Mutating a nanobody against a hemerythrin-like protein

The starting design is a nanobody that sits against helices and neighbouring loops of its target, a hemerythrin-like domain-containing protein from Rhodocyclales. All structures here are predictions, and every effect on binding is computed from them rather than measured.

Target: MQWQPSYALGIDEIDQQHQKLLTHAAEIIGAIQQEQSWSDIYYLIEALRKFASFHFQFEEALMRMFGYPEHDGHARSHESFFTRLAALDRQAIHKLEINVVQMLTDWVMNHILCSDRDYGEYLKRIPGISLRTGRA

Starting nanobody: QVQLQESGGGLVQAGGSLRLSCAASGRTFSIFAMAWFRQTPGKEREFVAAILLDNGFTLYADSVKGRLTISRGNAKNTVSLQMNVLKPDDTAVYYCAAKEEGRPGLYDYWGQGTQVTVSS

Structure prediction before any mutation:
């Protein structure tokens, strides 16, 4: 999985977070394919979980602040990701199940390319919008 | 329903500072976000800054980054906008806005606005 310019929504802060999300997923997939230790893979999964939590909280805050109509459905999609991620355990990774790699790839790509497209277009209609968090 | 009252506008020289305040009154229990917008004659009202009242999360328009700071005030449902290093381009009517929980669309309540004028 590699970032491509066509993945951009056109909102710098969101696009930077999407690039990091994709990098986290790619690190896990690479570690599985290289047969790295379970403790290394587990550490990478926890890093993805922490970053995804931050990223989804940022998106949900934007949706609330600007009244995006599909906020609740989007938030449920975010919760579904954590449920699926929590199901990744030592035995699933140890068996080298193709579904783990496919699940991460499909979910991350669908999030970036499909689910966030509509909300990205909604936000871009706000005059003066070019978002920056209070975390300089 | 909800009334918003801005204060703190005025005339200031370039490079100077100004602090705007906004207080929400009335049926405010469902207000969860407050924001500042600004408008110059002949242009659309543009976003400046917003804050979530429950956790203090803030967002800023790129055009004001590093110079303007939104914060929650000491009184409940009060926000302020600290404006530093002001430029003539910051001259506008500044509007306070509030967002009610569960309603789609942009901000639900608006103040009457306060004029900020930055002289060169």

Numbering runs sequentially along each chain, not by an antibody scheme, and residues are the nanobody's unless marked as the target's. In CDR2, Leu52, Phe57 and Leu59 cover a hydrophobic patch formed by target Phe58, Ala61, Leu62, Met65 and Phe66, while Asp54 makes a salt bridge with target Arg64. Framework residue Phe47 and CDR3's Leu106 rest against the target loop around Ile126 and Ile129.

What does methionine in place of Leu52 do in CDR2? Computed binding stays about level. Methionine covers target Ala61 and Met65 as leucine did, suggesting that either hydrophobic chain fits. The salt bridge to target Arg64 passes from Asp54 to Glu101. The starting design remains the baseline.

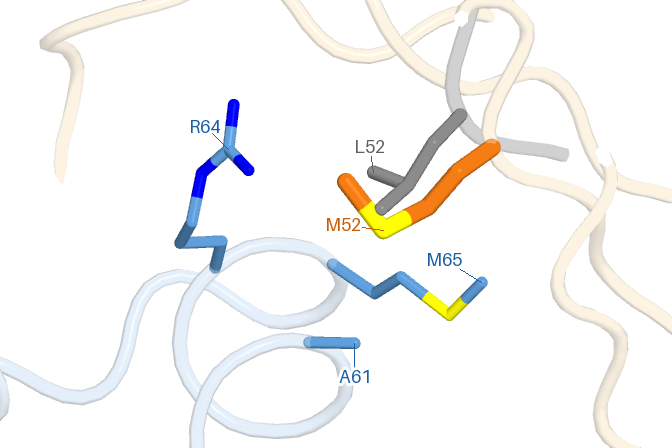
Methionine in place of Leu52 near target Ala61, Arg64 and Met65, with the old side chain gray, the new one orange and target residues blue. Only one of the repeated predictions is pictured each time, with dashes for its possible hydrogen bonds; a bond that most other predictions lack is treated as absent in the text.

How does asparagine in place of Phe32 fare in CDR1? This mutant scores far above the start and becomes the baseline. Phenylalanine lay against target Arg64, which the smaller, polar asparagine only grazes. Leu52 now reaches that arginine, Ala50 meets target Met65, and Pro104 meets target Pro69. Removing the ring may let the other loops settle closer.

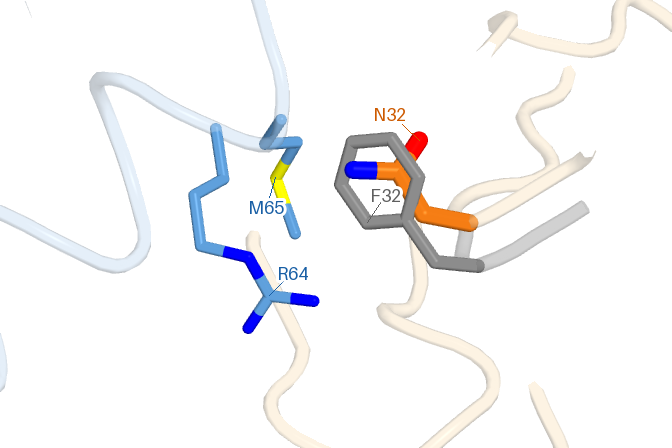
Asparagine in place of Phe32, beside target Arg64 and Met65.

What follows from leucine in place of Ala50 in CDR2? Computed binding goes down sharply, so alanine stays. Its methyl group touched target Met65, whereas the mutant cannot be placed reliably on the target. There is probably too little room for leucine.

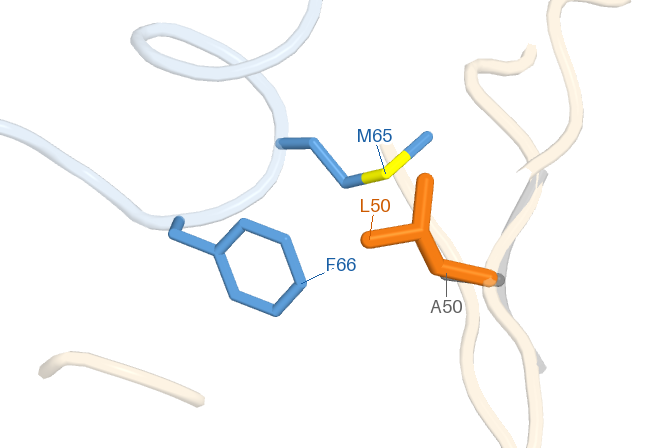
Leucine in place of Ala50, overlaid on the baseline pose with target Met65 and Phe66.

What about tyrosine in place of Glu101 in CDR3? It is predicted to impair binding and is dropped. Glutamate brushed target Arg64, but tyrosine finds no stable partner. Pro104 leaves target Pro69, and Gly105 loses its backbone hydrogen bond to target Gly67, so the ring may unsettle the loop.

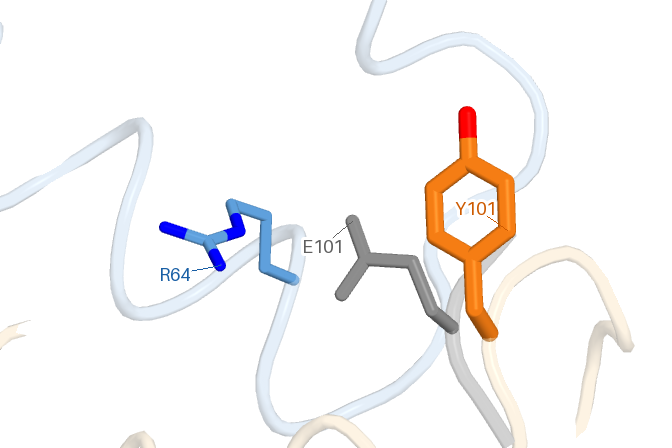
Tyrosine in place of Glu101, with target Arg64.

Further along CDR3, what does serine in place of Gly105 do? The mutant scores about the same as the baseline, and glycine is kept. The backbone hydrogen bond to target Gly67 gives way to glancing contacts, while Lys99 gains packing against target Met65 and Phe66, perhaps offsetting the loss.

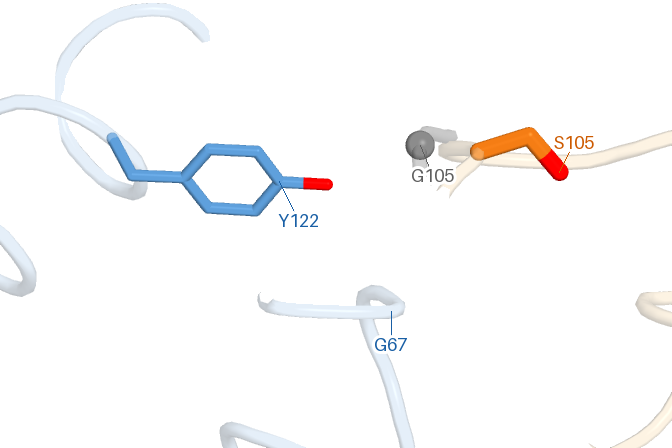
Serine in place of Gly105, near target Gly67 and Tyr122.

What happens with glutamate in place of Leu59 in CDR2? Computed binding goes up, and Glu59 joins Asn32 in the baseline. Glutamate keeps leucine's contacts with target Leu62 and Met65, loses target Phe66, and lies near another negative charge, target Glu13. These contacts do not explain the gain.

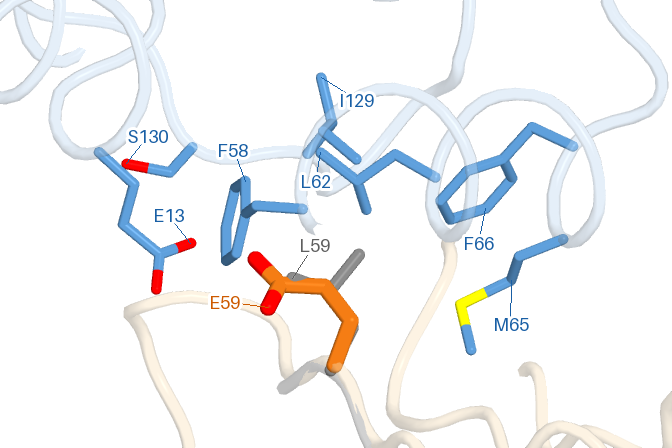
Glutamate in place of Leu59, among target Glu13, Leu62, Met65 and Phe66.

How does a mutant fare with arginine in place of Asp54, tryptophan in place of Phe57, asparagine in place of Glu59 and alanine in place of Gly105? It comes out far behind in the prediction, with no dependable placement, and is discarded. Asp54 paired with target Arg64, which arginine would tend to repel, and tryptophan might crowd the hydrophobic patch under Phe57. The mutations came together, so none can be singled out.

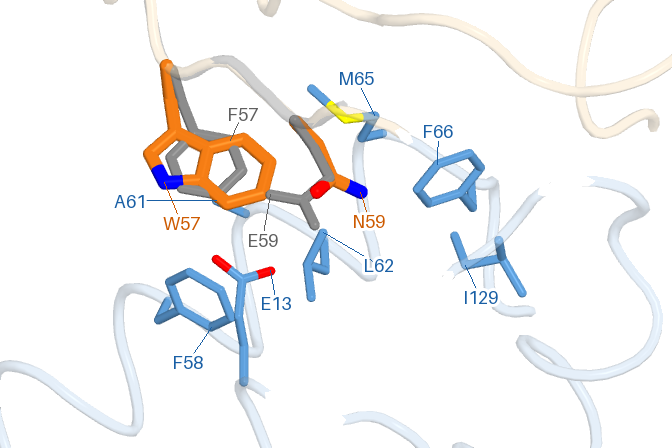
Tryptophan in place of Phe57 and asparagine in place of Glu59, overlaid on the baseline pose near target Phe58, Leu62 and Met65.

What of serine in place of Phe29, phenylalanine in place of Asn32, alanine in place of Thr58 and leucine in place of Glu59? The mutant scores far below the baseline, which stands. Positions 29 and 58 have little or no target contact before or after. Phe32 leans on target Arg64 again, and Phe57 loses target Leu62. Undoing both earlier gains is a plausible cause, though the other mutations may contribute.

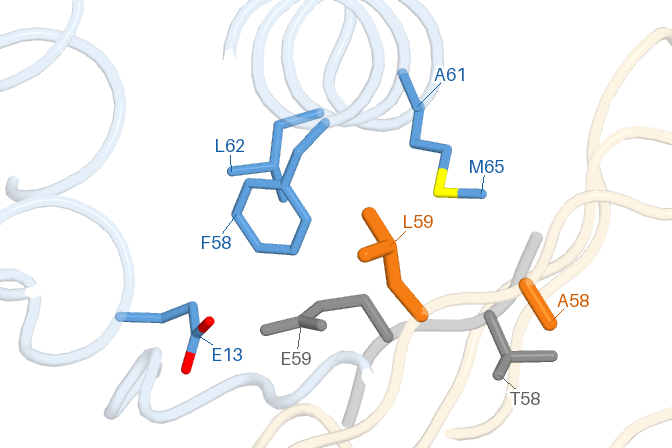
Leucine in place of Glu59 and alanine in place of Thr58, near target Glu13, Leu62 and Met65.

Within CDR3, what comes of leucine in place of Lys99, isoleucine in place of Glu101, alanine in place of Gly105 and tryptophan in place of Tyr107? Computed binding falls steeply, the pose becomes uncertain, and none is kept. In the current baseline, Glu101 forms a salt bridge with target Arg64, while Gly105 and Tyr107 hydrogen-bond to the target backbone at Gly67 and Met65. Changing them together may disrupt this polar network.

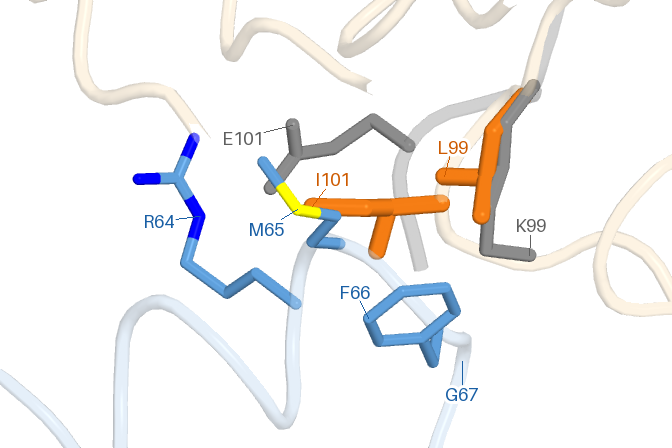
Isoleucine in place of Glu101 and leucine in place of Lys99, overlaid on the baseline pose beside target Arg64 through Gly67.

What does tyrosine in place of Asp54 do on its own? It is predicted to impair binding severely, so aspartate remains. No convincing complex emerges. A bulky, neutral ring cannot reproduce the salt bridge to target Arg64, and both charge and size may matter.

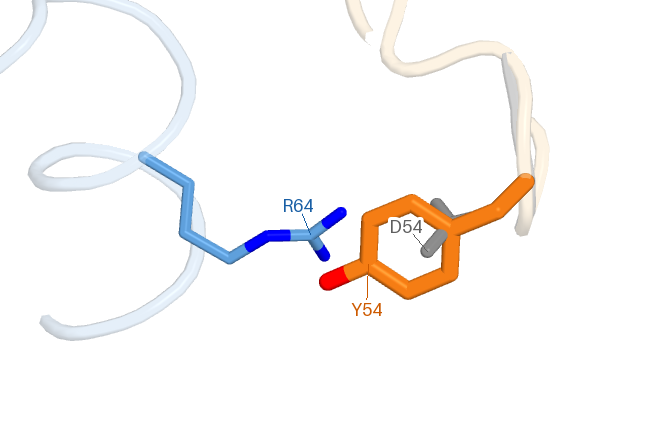
Tyrosine in place of Asp54, overlaid on the baseline pose with target Arg64.

And isoleucine in place of Leu52? This mutant scores far below the baseline and is set aside. Leucine touched target Ala61, Arg64 and Met65, but its isomer yields no trustworthy pose. Since methionine was tolerated in the starting design, the trouble may be isoleucine's branch next to the backbone.

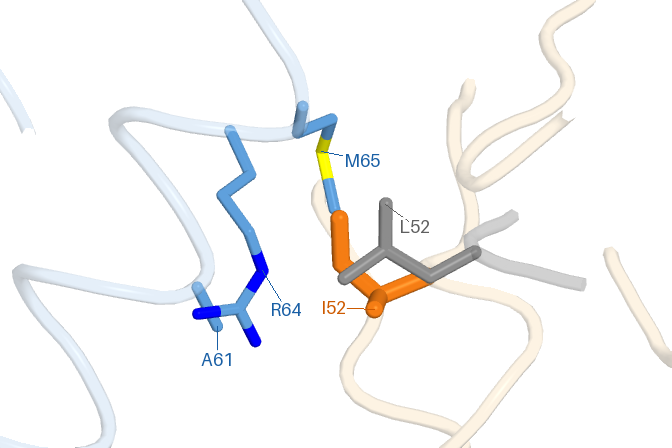
Isoleucine in place of Leu52, with target Ala61, Arg64 and Met65.

What results from asparagine in place of Ser30, phenylalanine in place of Asn32, leucine in place of Glu59 and glycine in place of Leu106? Computed binding goes down a long way, leaving the baseline unchanged. Position 30 has no lasting target contact either way. Glycine gives up Leu106's contact with target Ile126, and Phe57 slips off target Leu62 and Met65. Lost packing and the reversions at 32 and 59 could all contribute.

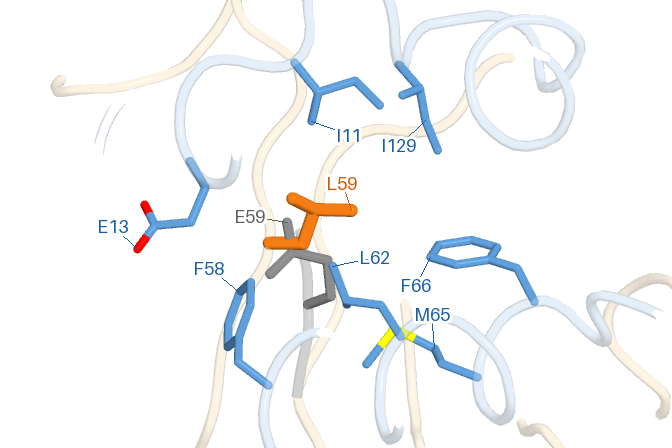
Leucine in place of Glu59, near target Glu13, Leu62, Met65 and Phe66.

How about aspartate in place of Asn32, glutamine in place of Ala50, leucine in place of Phe57 and leucine in place of Gly105? The prediction puts this mutant far behind, without a settled pose, and it is dropped. Ala50 and Gly105 sat against target Met65 and Gly67, where bulky replacements may not fit, and leucine offers the hydrophobic patch less surface than Phe57. The individual effects cannot be separated.

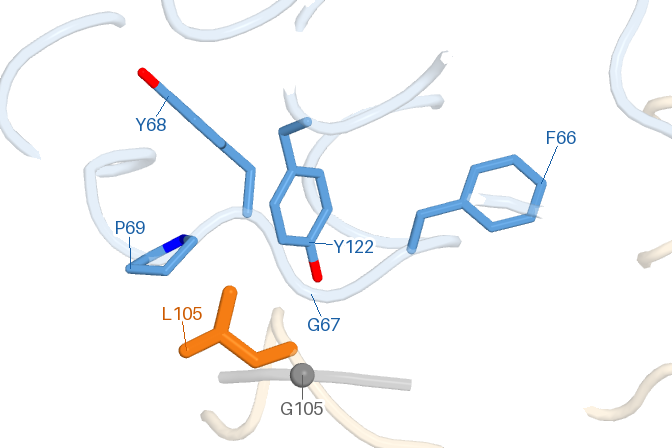
Leucine in place of Gly105, overlaid on the baseline pose near target Phe66, Gly67, Pro69 and Tyr122.

What happens with arginine in place of Lys99 and phenylalanine in place of each of Glu59, Leu106 and Tyr107? Together they are predicted to improve binding, and all enter the baseline. Phe59 keeps target Leu62 and Met65, adds target Phe58, Phe66 and Ile129, and removes the negative charge near target Glu13. Where lysine only skimmed the surface, Arg99 hydrogen-bonds to the backbone of target Arg64 and lies against target Phe66.

Phe106 extends leucine's contact with target Ile126 to target Tyr122 and Arg125. Phe107 trades tyrosine's hydrogen bond to target Met65 for packing against target Phe66. Broader hydrophobic coverage probably helps, though no single mutation can take the credit.

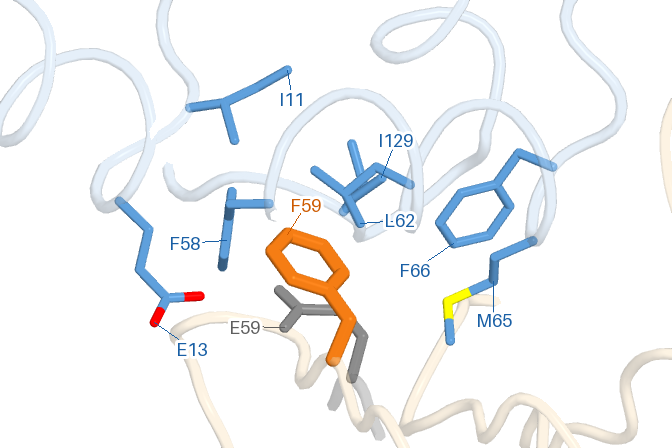
Phenylalanine in place of Glu59, among target Phe58, Leu62, Met65, Phe66 and Ile129.

What does aspartate in place of Glu101 do in CDR3? Computed binding is essentially unchanged, and glutamate stays. The shorter acid loses the salt bridge to target Arg64, suggesting that this pairing is dispensable here.

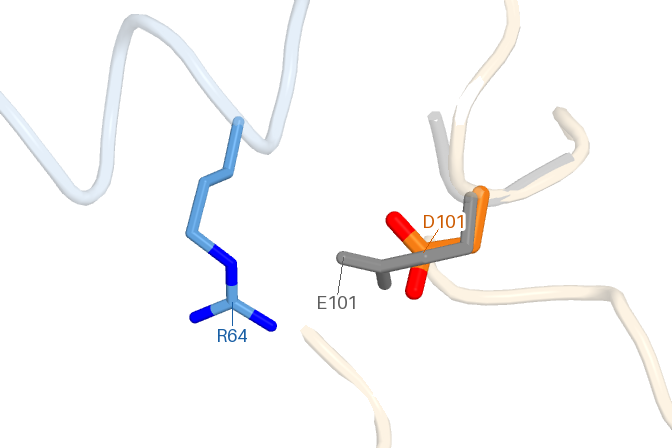
Aspartate in place of Glu101, with target Arg64.

The best design overall carries Asn32, Phe59, Arg99, Phe106 and Phe107. It comes out far ahead of the start in the prediction, and its interface is modelled with moderate confidence.

Final nanobody: QVQLQESGGGLVQAGGSLRLSCAASGRTFSINAMAWFRQTPGKEREFVAAILLDNGFTFYADSVKGRLTISRGNAKNTVSLQMNVLKPDDTAVYYCAAREEGRPGFFDYWGQGTQVTVSS

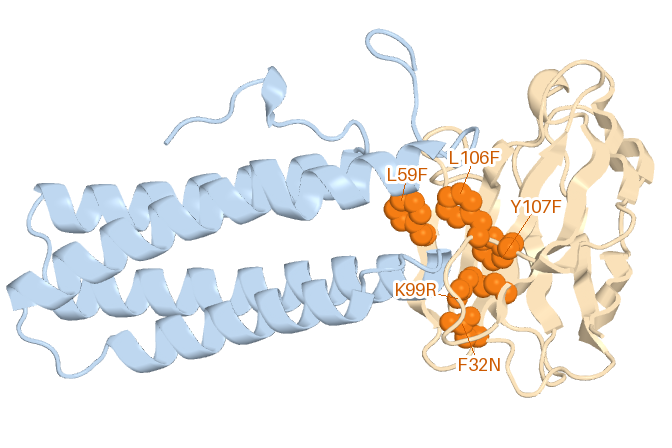
The final complex, with the target pale blue, the nanobody pale orange and side chains that differ from the start as orange spheres.

The predictions favor broad hydrophobic coverage of this target. Leu52, Phe57, Phe59 and Phe107 cover the target helix from Phe58 to Phe66, while Phe37, Phe47 and Phe106 gather around target Ile126. Greasier is not always better, however, since glutamate outscores leucine at position 59. Around target Arg64, the preference is for polar partners: an acid at 54, a small amide at 32 and, within the combination tested, arginine at 99 reaching the backbone. Small residues suit positions 50 and 105, and either acid serves at 101. The things to avoid are aromatic rings at 32, 54 and 101, added bulk at 50, and branching next to the backbone at 52.